Engineer: The target is a pathogenicity island protein from Aerococcus: MSNQRLIKNEIANKLKELNHLSFCDIEDIFERFEFDFIKVGTGISFPSNPNVILWTGWNSEATTLLVEVIGEYQLSFKSTEKIVYMVDGKVLPMPLARGFEYPYKTEHWLPTIIVPA

The starting minibinder is: DYYDYYGAFGDDDEGNAAEREKFMQQIREAVANSEDVEAQQWVANKLLEIILKVKNPKIREQIEKLRAFVLGVIEAKLAAMQ

Modelled complex:
């Protein structure tokens, strides 16, 4: 079984257990499976709204894996509050977004979690 | 390009006491100002995970008190919704 399949299975199992995951939770899974996910200077933006940043610092393999998991398990993004990320000490250094669709001219962070659709 | 404000929780470094207290105060204020009970519960659950891993009993006690504060905010919010 490929390492990516094992990681996808673990993400799905954690979602079944917890009903939500943050990007920090997924990074913990990547680390446990020794999966190389880091690329400095990258951003994951909301589709069709490039100035709404969901997360940063992932390479293309990690981002693709997440997109595949979302499609395979019919997951979705849900906005949350900064406090979810503050407790892990991993907040992005940009202004907070009001929502997925707000048309900002500069990058804004929308604290976001992954949930079942 | 994320910024790690709060790397001190899992460490047994007594030299970071002021920074740890500032971080805890920021969490208390942010949780108290939140209207999102699910996010507040998330914070309480993560604090429990940290409590179970922290080895320094003085730091663990501080995090336990922070978690009790968060649970108190949640309880008050839920009571107001009833």

Nothing here is measured in a lab; the structures and the effect of each swap are computed predictions.

What does I50K do, in the binder's second helix?

Analyst: Predicted affinity increases. Ile50 only grazes the target's Val87, whereas Lys50 lies against it and forms a salt bridge with the target's Asp88. Lysine probably suits this spot because it offers a hydrocarbon stem to the valine and a positive tip to the aspartate. This variant becomes the template.

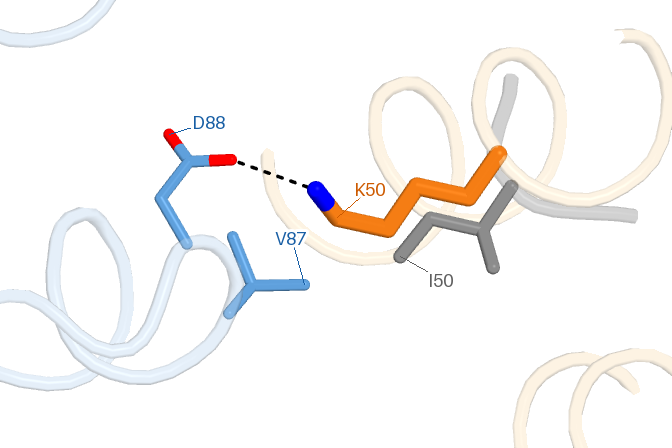
I50K beside the target's Val87 and Asp88, with the old side chain in gray, the new one in orange and target residues in blue. Dashes in these pictures mark polar contacts in a single prediction; the text follows the consensus of the predictions, so the two can differ.

Engineer: What about V43I, in the same helix?

Analyst: Predicted affinity decreases sharply, so Val43 stays. Both side chains meet the target's Ile83 and Val87, but with isoleucine the binder's Asp36, Ala39 and Trp42 lose contact with the target's Glu81, Ile83 and Ile113, respectively. The binder's Ala30 does reach Ile83. I infer a snug site where one extra carbon unseats the neighbors.

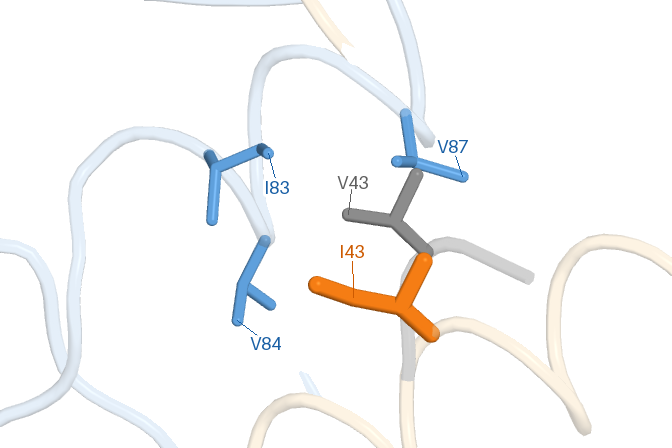
V43I with the target's Ile83, Val84 and Val87.

Engineer: And D4E with Y6P, in the binder's N-terminal loop?

Analyst: Predicted affinity is essentially unchanged. Asp4 only brushes the target's Gly89, while Glu4 makes a backbone hydrogen bond to it and rests against the target's Lys90. Pro6 gives up the hydrogen bond and packing that Tyr6 has with Lys90. Gain and loss may cancel, and neither swap is kept.

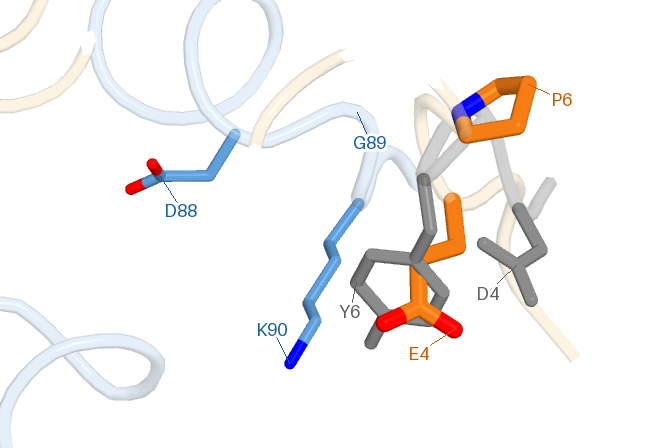
D4E and Y6P near the target's Asp88, Gly89 and Lys90.

Engineer: Suppose Y3M in that loop comes with Q40W in the second helix.

Analyst: There is a large decrease in predicted affinity, and the template stands. Tyr3 bonds backbone to backbone with the target's Val91 and lies against Val91 and Pro93, while Gln40 just skims the target's Ile83. The variant cannot be placed reliably on the target, so its contacts can't tell us whether the lost ring or the added bulk matters.

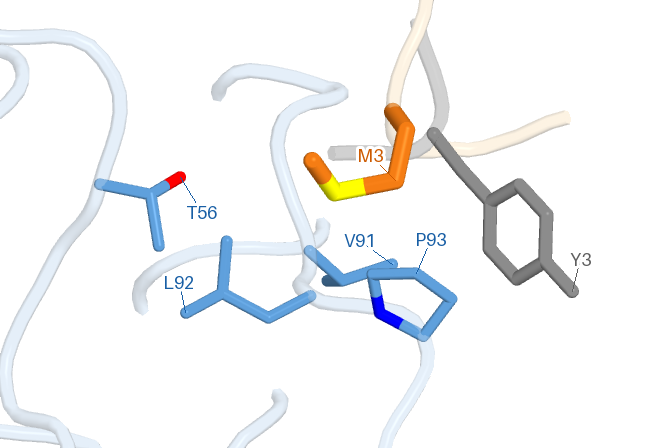
Y3M with the target's Thr56, Val91, Leu92 and Pro93.

Engineer: How does L52N, in the second helix, fare?

Analyst: It leaves predicted affinity about where it is. Neither leucine nor asparagine holds a lasting contact with the target, which probably explains the indifference. The template keeps Leu52.

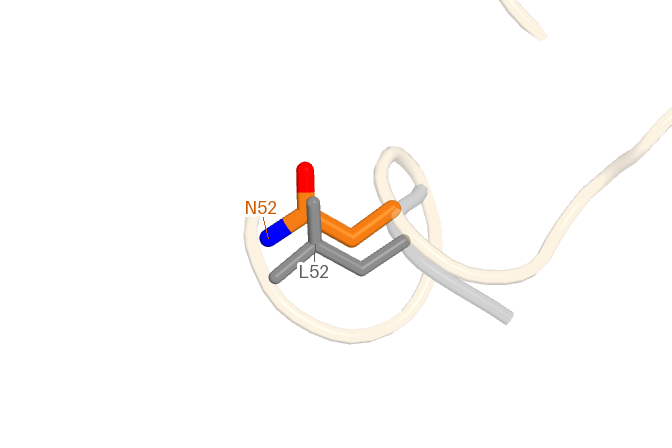
L52N, with no target residue near enough to be drawn.

Engineer: What happens with F23H and I27L, in the first helix?

Analyst: The pair increases predicted affinity, and both swaps enter the template. His23 loses the contact Phe23 has with the target's Gly89. At position 27, isoleucine meets the target's Met86, while leucine spans Ile83, Met86 and Val87. Leucine branches farther from the backbone, which plausibly helps it cover this hydrophobic patch, though the two swaps share the credit.

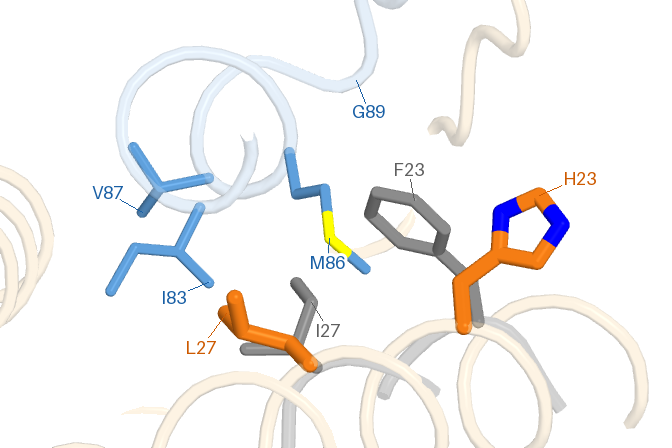
I27L and F23H with the target's Ile83, Met86, Val87 and Gly89.

Engineer: What of V31Q in the first helix plus E38R in the second?

Analyst: Predicted affinity decreases steeply, and both are dropped. Val31 sits against the target's Ile83, which Gln31 hardly reaches. Glu38 has a salt bridge to the target's Lys78, while Arg38, positive like that lysine, finds no stable partner. The binder's Tyr3 also loses contacts. Any of these losses could contribute.

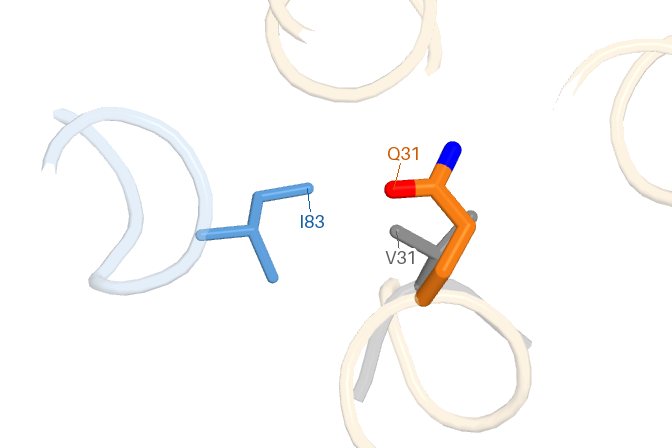
V31Q beside the target's Ile83.

Engineer: And L27I together with S34G, in the loop between those helices?

Analyst: This variant decreases predicted affinity, so Leu27 and Ser34 remain. Back as isoleucine, position 27 keeps the target's Met86 but lets go of Ile83 and Val87. Glycine lacks the hydroxyl of Ser34, and the hydrogen bond to the target's Glu81 disappears. Both losses may count, despite some new contacts from the binder's N-terminal loop.

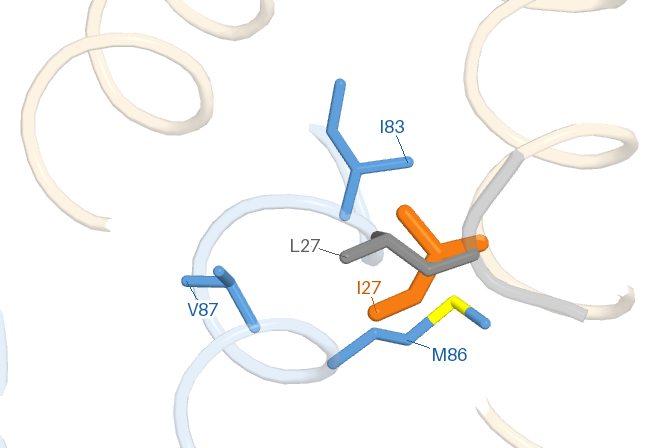
L27I with the target's Ile83, Met86 and Val87.

Engineer: How about Q26V, in the first helix, with S34Y?

Analyst: Predicted affinity decreases by a wide margin, and neither is adopted. Val26 settles against the target's Met86, which Gln26 only grazes. Tyr34 leans on the target's Ile83 in place of serine's hydrogen bond to Glu81, and the binder shifts position. The ring may be too large for that spot, though the pairing leaves the cause open.

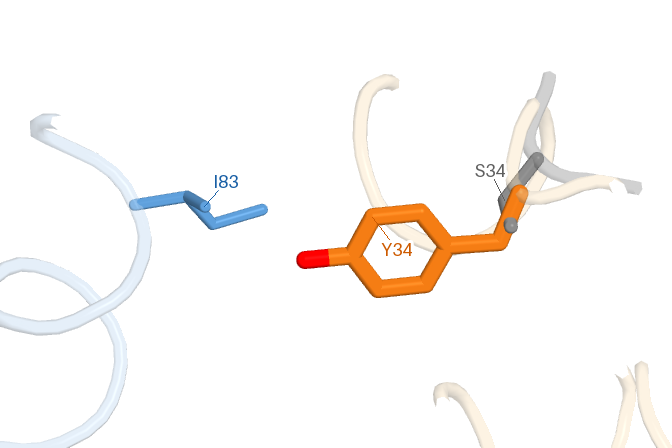
S34Y near the target's Ile83, with the old binder laid onto the new pose.

Engineer: What do E38K and A39I do in the second helix?

Analyst: They decrease predicted affinity, leaving the template as it is. Ile39 touches the target's Glu81 as well as Ile83, which Ala39 already meets, but the binder's Asp36 loses Glu81. Lys38 forfeits the salt bridge to the target's Lys78. The charge reversal may outweigh the added packing, or the larger Ile39 may itself crowd the site.

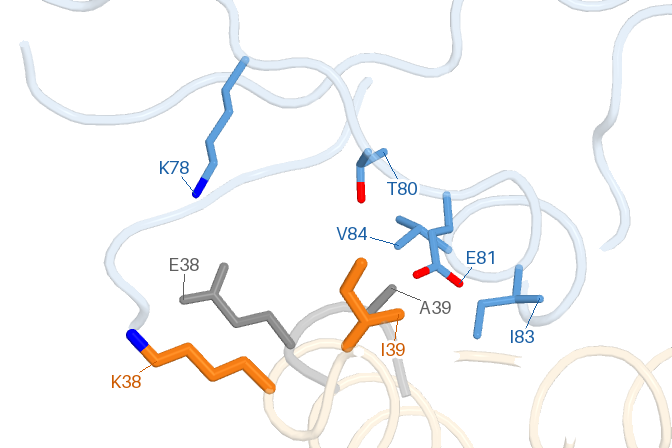
A39I and E38K with the target's Lys78, Thr80, Glu81, Ile83 and Val84.

Engineer: Back in the N-terminal loop, what about D1N and Y6N?

Analyst: No clear change in predicted affinity follows, and neither is kept. Position 1 trades a glancing touch on the target's Val40 for one on Pro93. Tyr6, which in this template only skims the target's Gly89, becomes an asparagine with no persistent contact. Such light contacts probably leave little to lose.

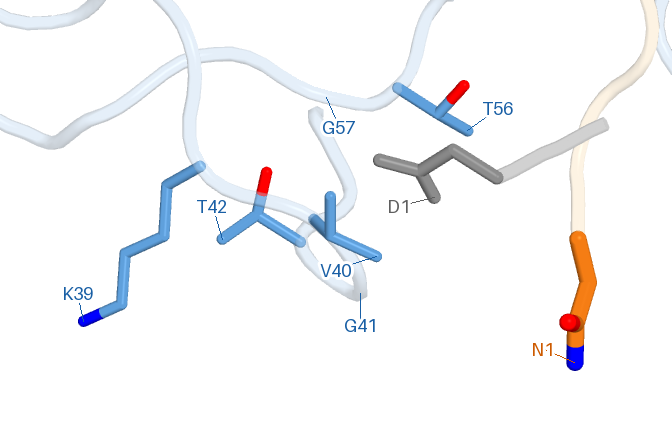
D1N near the target's Lys39, Val40, Gly41, Thr42, Thr56 and Gly57.

Engineer: And Y2F in that loop, combined with L27R?

Analyst: The decrease in predicted affinity is large, so the template holds. Phe2 rests on the target's Pro93 just as Tyr2 does. Arg27 stays on the target's Met86 and hydrogen-bonds to its backbone, but abandons Ile83 and Val87. The binder's Trp42 also loses the target's Leu21, Ser22 and Val84. I suspect the charged side chain on a hydrophobic patch, though it isn't isolated.

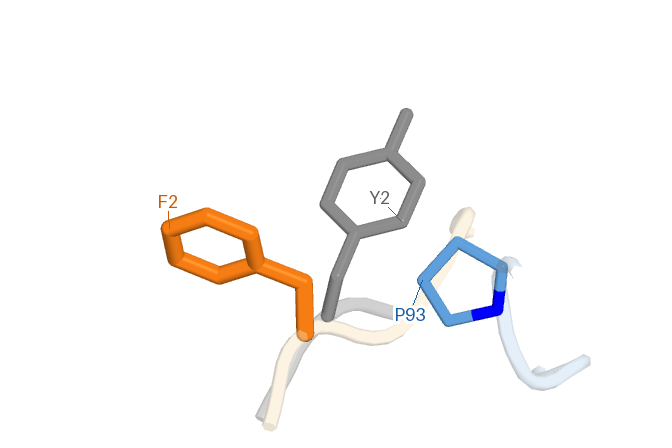
Y2F beside the target's Pro93.

Engineer: What if L27N is paired with E38D?

Analyst: Predicted affinity decreases strongly, and both are set aside. Asn27 keeps the target's Met86 and bonds to the backbone of Val87, but lacks leucine's packing against Ile83 and Val87. Asp38 retains the negative charge yet loses the salt bridge to the target's Lys78, perhaps because it is a carbon shorter. The binder also moves on the target, further blurring each swap's share.

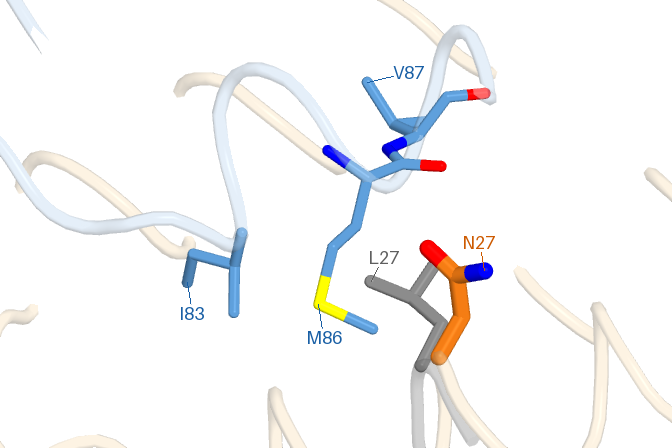
L27N with the target's Ile83, Met86 and Val87.

Engineer: What does S34H do alone?

Analyst: It greatly decreases predicted affinity, so Ser34 stays. His34 touches the target's Glu81 without serine's hydrogen bond, and contacts along the binder's N-terminal loop rearrange. Glycine and tyrosine also lose that bond, in variants with lower predicted affinity. This single swap strengthens the inference that the site needs a small hydrogen-bond donor.

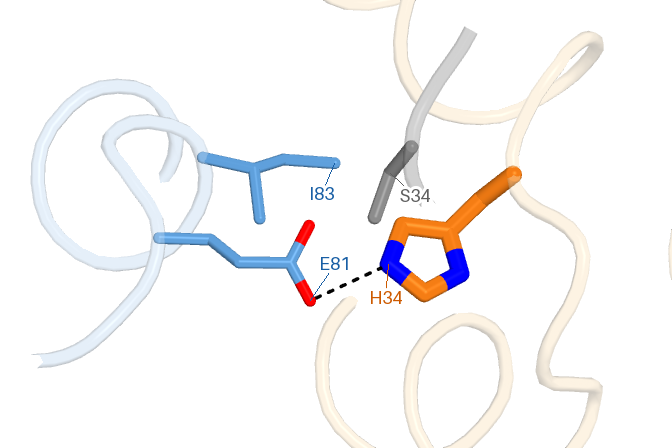
S34H with the target's Glu81 and Ile83.

Engineer: How about Y5N in the N-terminal loop with A30W in the first helix?

Analyst: Predicted affinity decreases markedly, and neither goes forward. Tyr5 has no firm contact in the template, and Asn5 only brushes the target's Glu27, Thr56, Gly57 and Leu92. Ala30 fits against the target's Met86, whereas Trp30 lies on Ile83, with the whole binder displaced. Tryptophan's bulk could force that move, but Asn5 may contribute too.

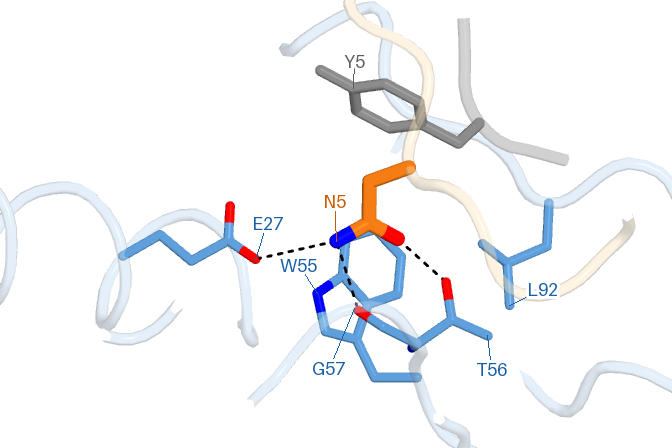
Y5N near the target's Glu27, Trp55, Thr56, Gly57 and Leu92, with the old binder laid onto the new pose.

Engineer: And L47Y, in the second helix?

Analyst: Predicted affinity decreases, and Leu47 is retained. Tyrosine meets the target's Val87 as leucine does, but the binder's Leu27 loses its own contact with that valine. The larger ring seems to crowd a spot shared by both helices.

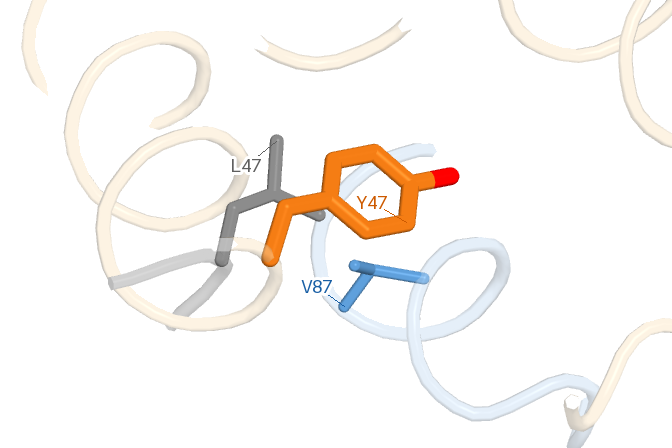
L47Y beside the target's Val87.

Engineer: What comes of Q26M with V31E, in the first helix?

Analyst: A large decrease in predicted affinity, so neither is kept. Met26 makes fuller contact with the target's Met86 than glutamine does. Glu31, like Gln31 earlier, all but loses valine's contact with the target's Ile83, and the binder's Trp42 slips off the target's Leu21 and Ile113. A polar residue at 31 probably suits isoleucine poorly, though both examples include another swap.

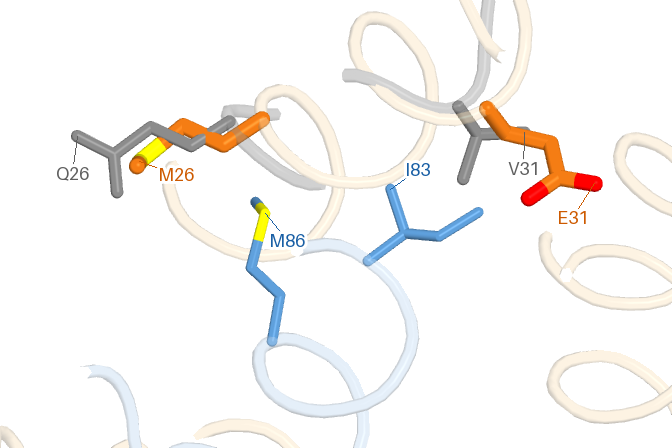
V31E and Q26M with the target's Ile83 and Met86.

Engineer: And W42I in the second helix, with K58T in the third?

Analyst: Predicted affinity increases, and this becomes the template. Trp42 touches the target's His20, Leu21, Ser22, Val84 and Ile113, while Ile42 keeps only His20 and Val84. The binder's Ala39 gains the target's Glu81, and position 58 stays clear of the interface either way. A smaller side chain may let the helix settle, but the contacts don't really explain the gain, and neither swap is isolated.

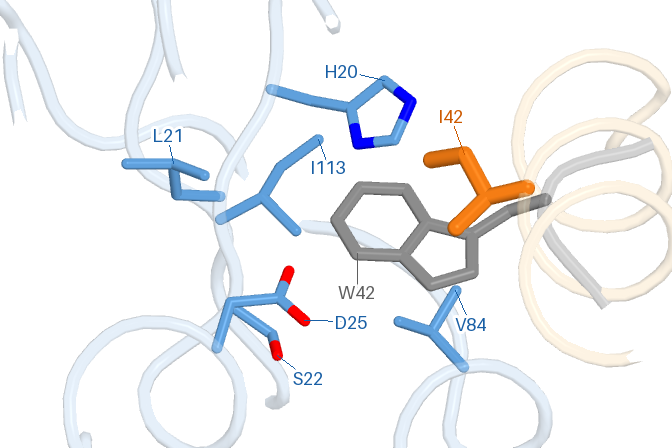
W42I with the target's His20, Leu21, Ser22, Asp25, Val84 and Ile113.

Engineer: Which design is best overall?

Analyst: That template, carrying F23H, I27L, W42I, I50K and K58T. Its predicted affinity is far above the start's, and its interface is modelled with confidence. The sequence is: DYYDYYGAFGDDDEGNAAEREKHMQQLREAVANSEDVEAQQIVANKLLEKILKVKNPTIREQIEKLRAFVLGVIEAKLAAMQ

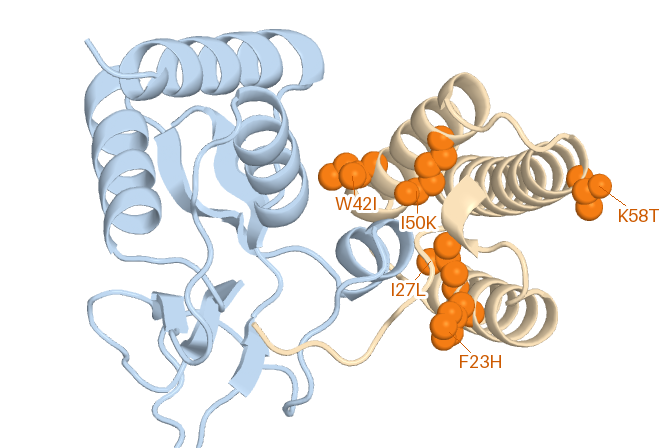
The final complex, with the target in pale blue, the binder in pale orange and side chains that differ from the start as orange spheres.

Engineer: So what does this target want from a binder?

Analyst: The predictions favor closely fitted aliphatic side chains over the target's Ile83, Val84, Met86 and Val87. The binder supplies Leu27, Ala30 and Val31 from its first helix, and Ala39, Ile42, Val43 and Leu47 from its second.

Around that patch, they favor polar partners of the right charge and reach. The binder's Ser34 hydrogen-bonds to the target's Glu81, Glu38 pairs with Lys78, Lys46 with Asp25 and Asp88, and Lys50 with Asp88. The binder's N-terminal loop lies along the target from Gly89 to Pro93, but its contacts vary, and it tolerates the paired swaps at positions 1, 4 and 6.

The predictions most clearly disfavor extra bulk at binder positions 43 and 47, and histidine at 34. Paired swaps also argue against polar residues at 27 or 31, tryptophan at 30, and a shortened or positive side chain at 38. Touching more of the target is not enough: the predictions favor side chains that fit without unseating their neighbors.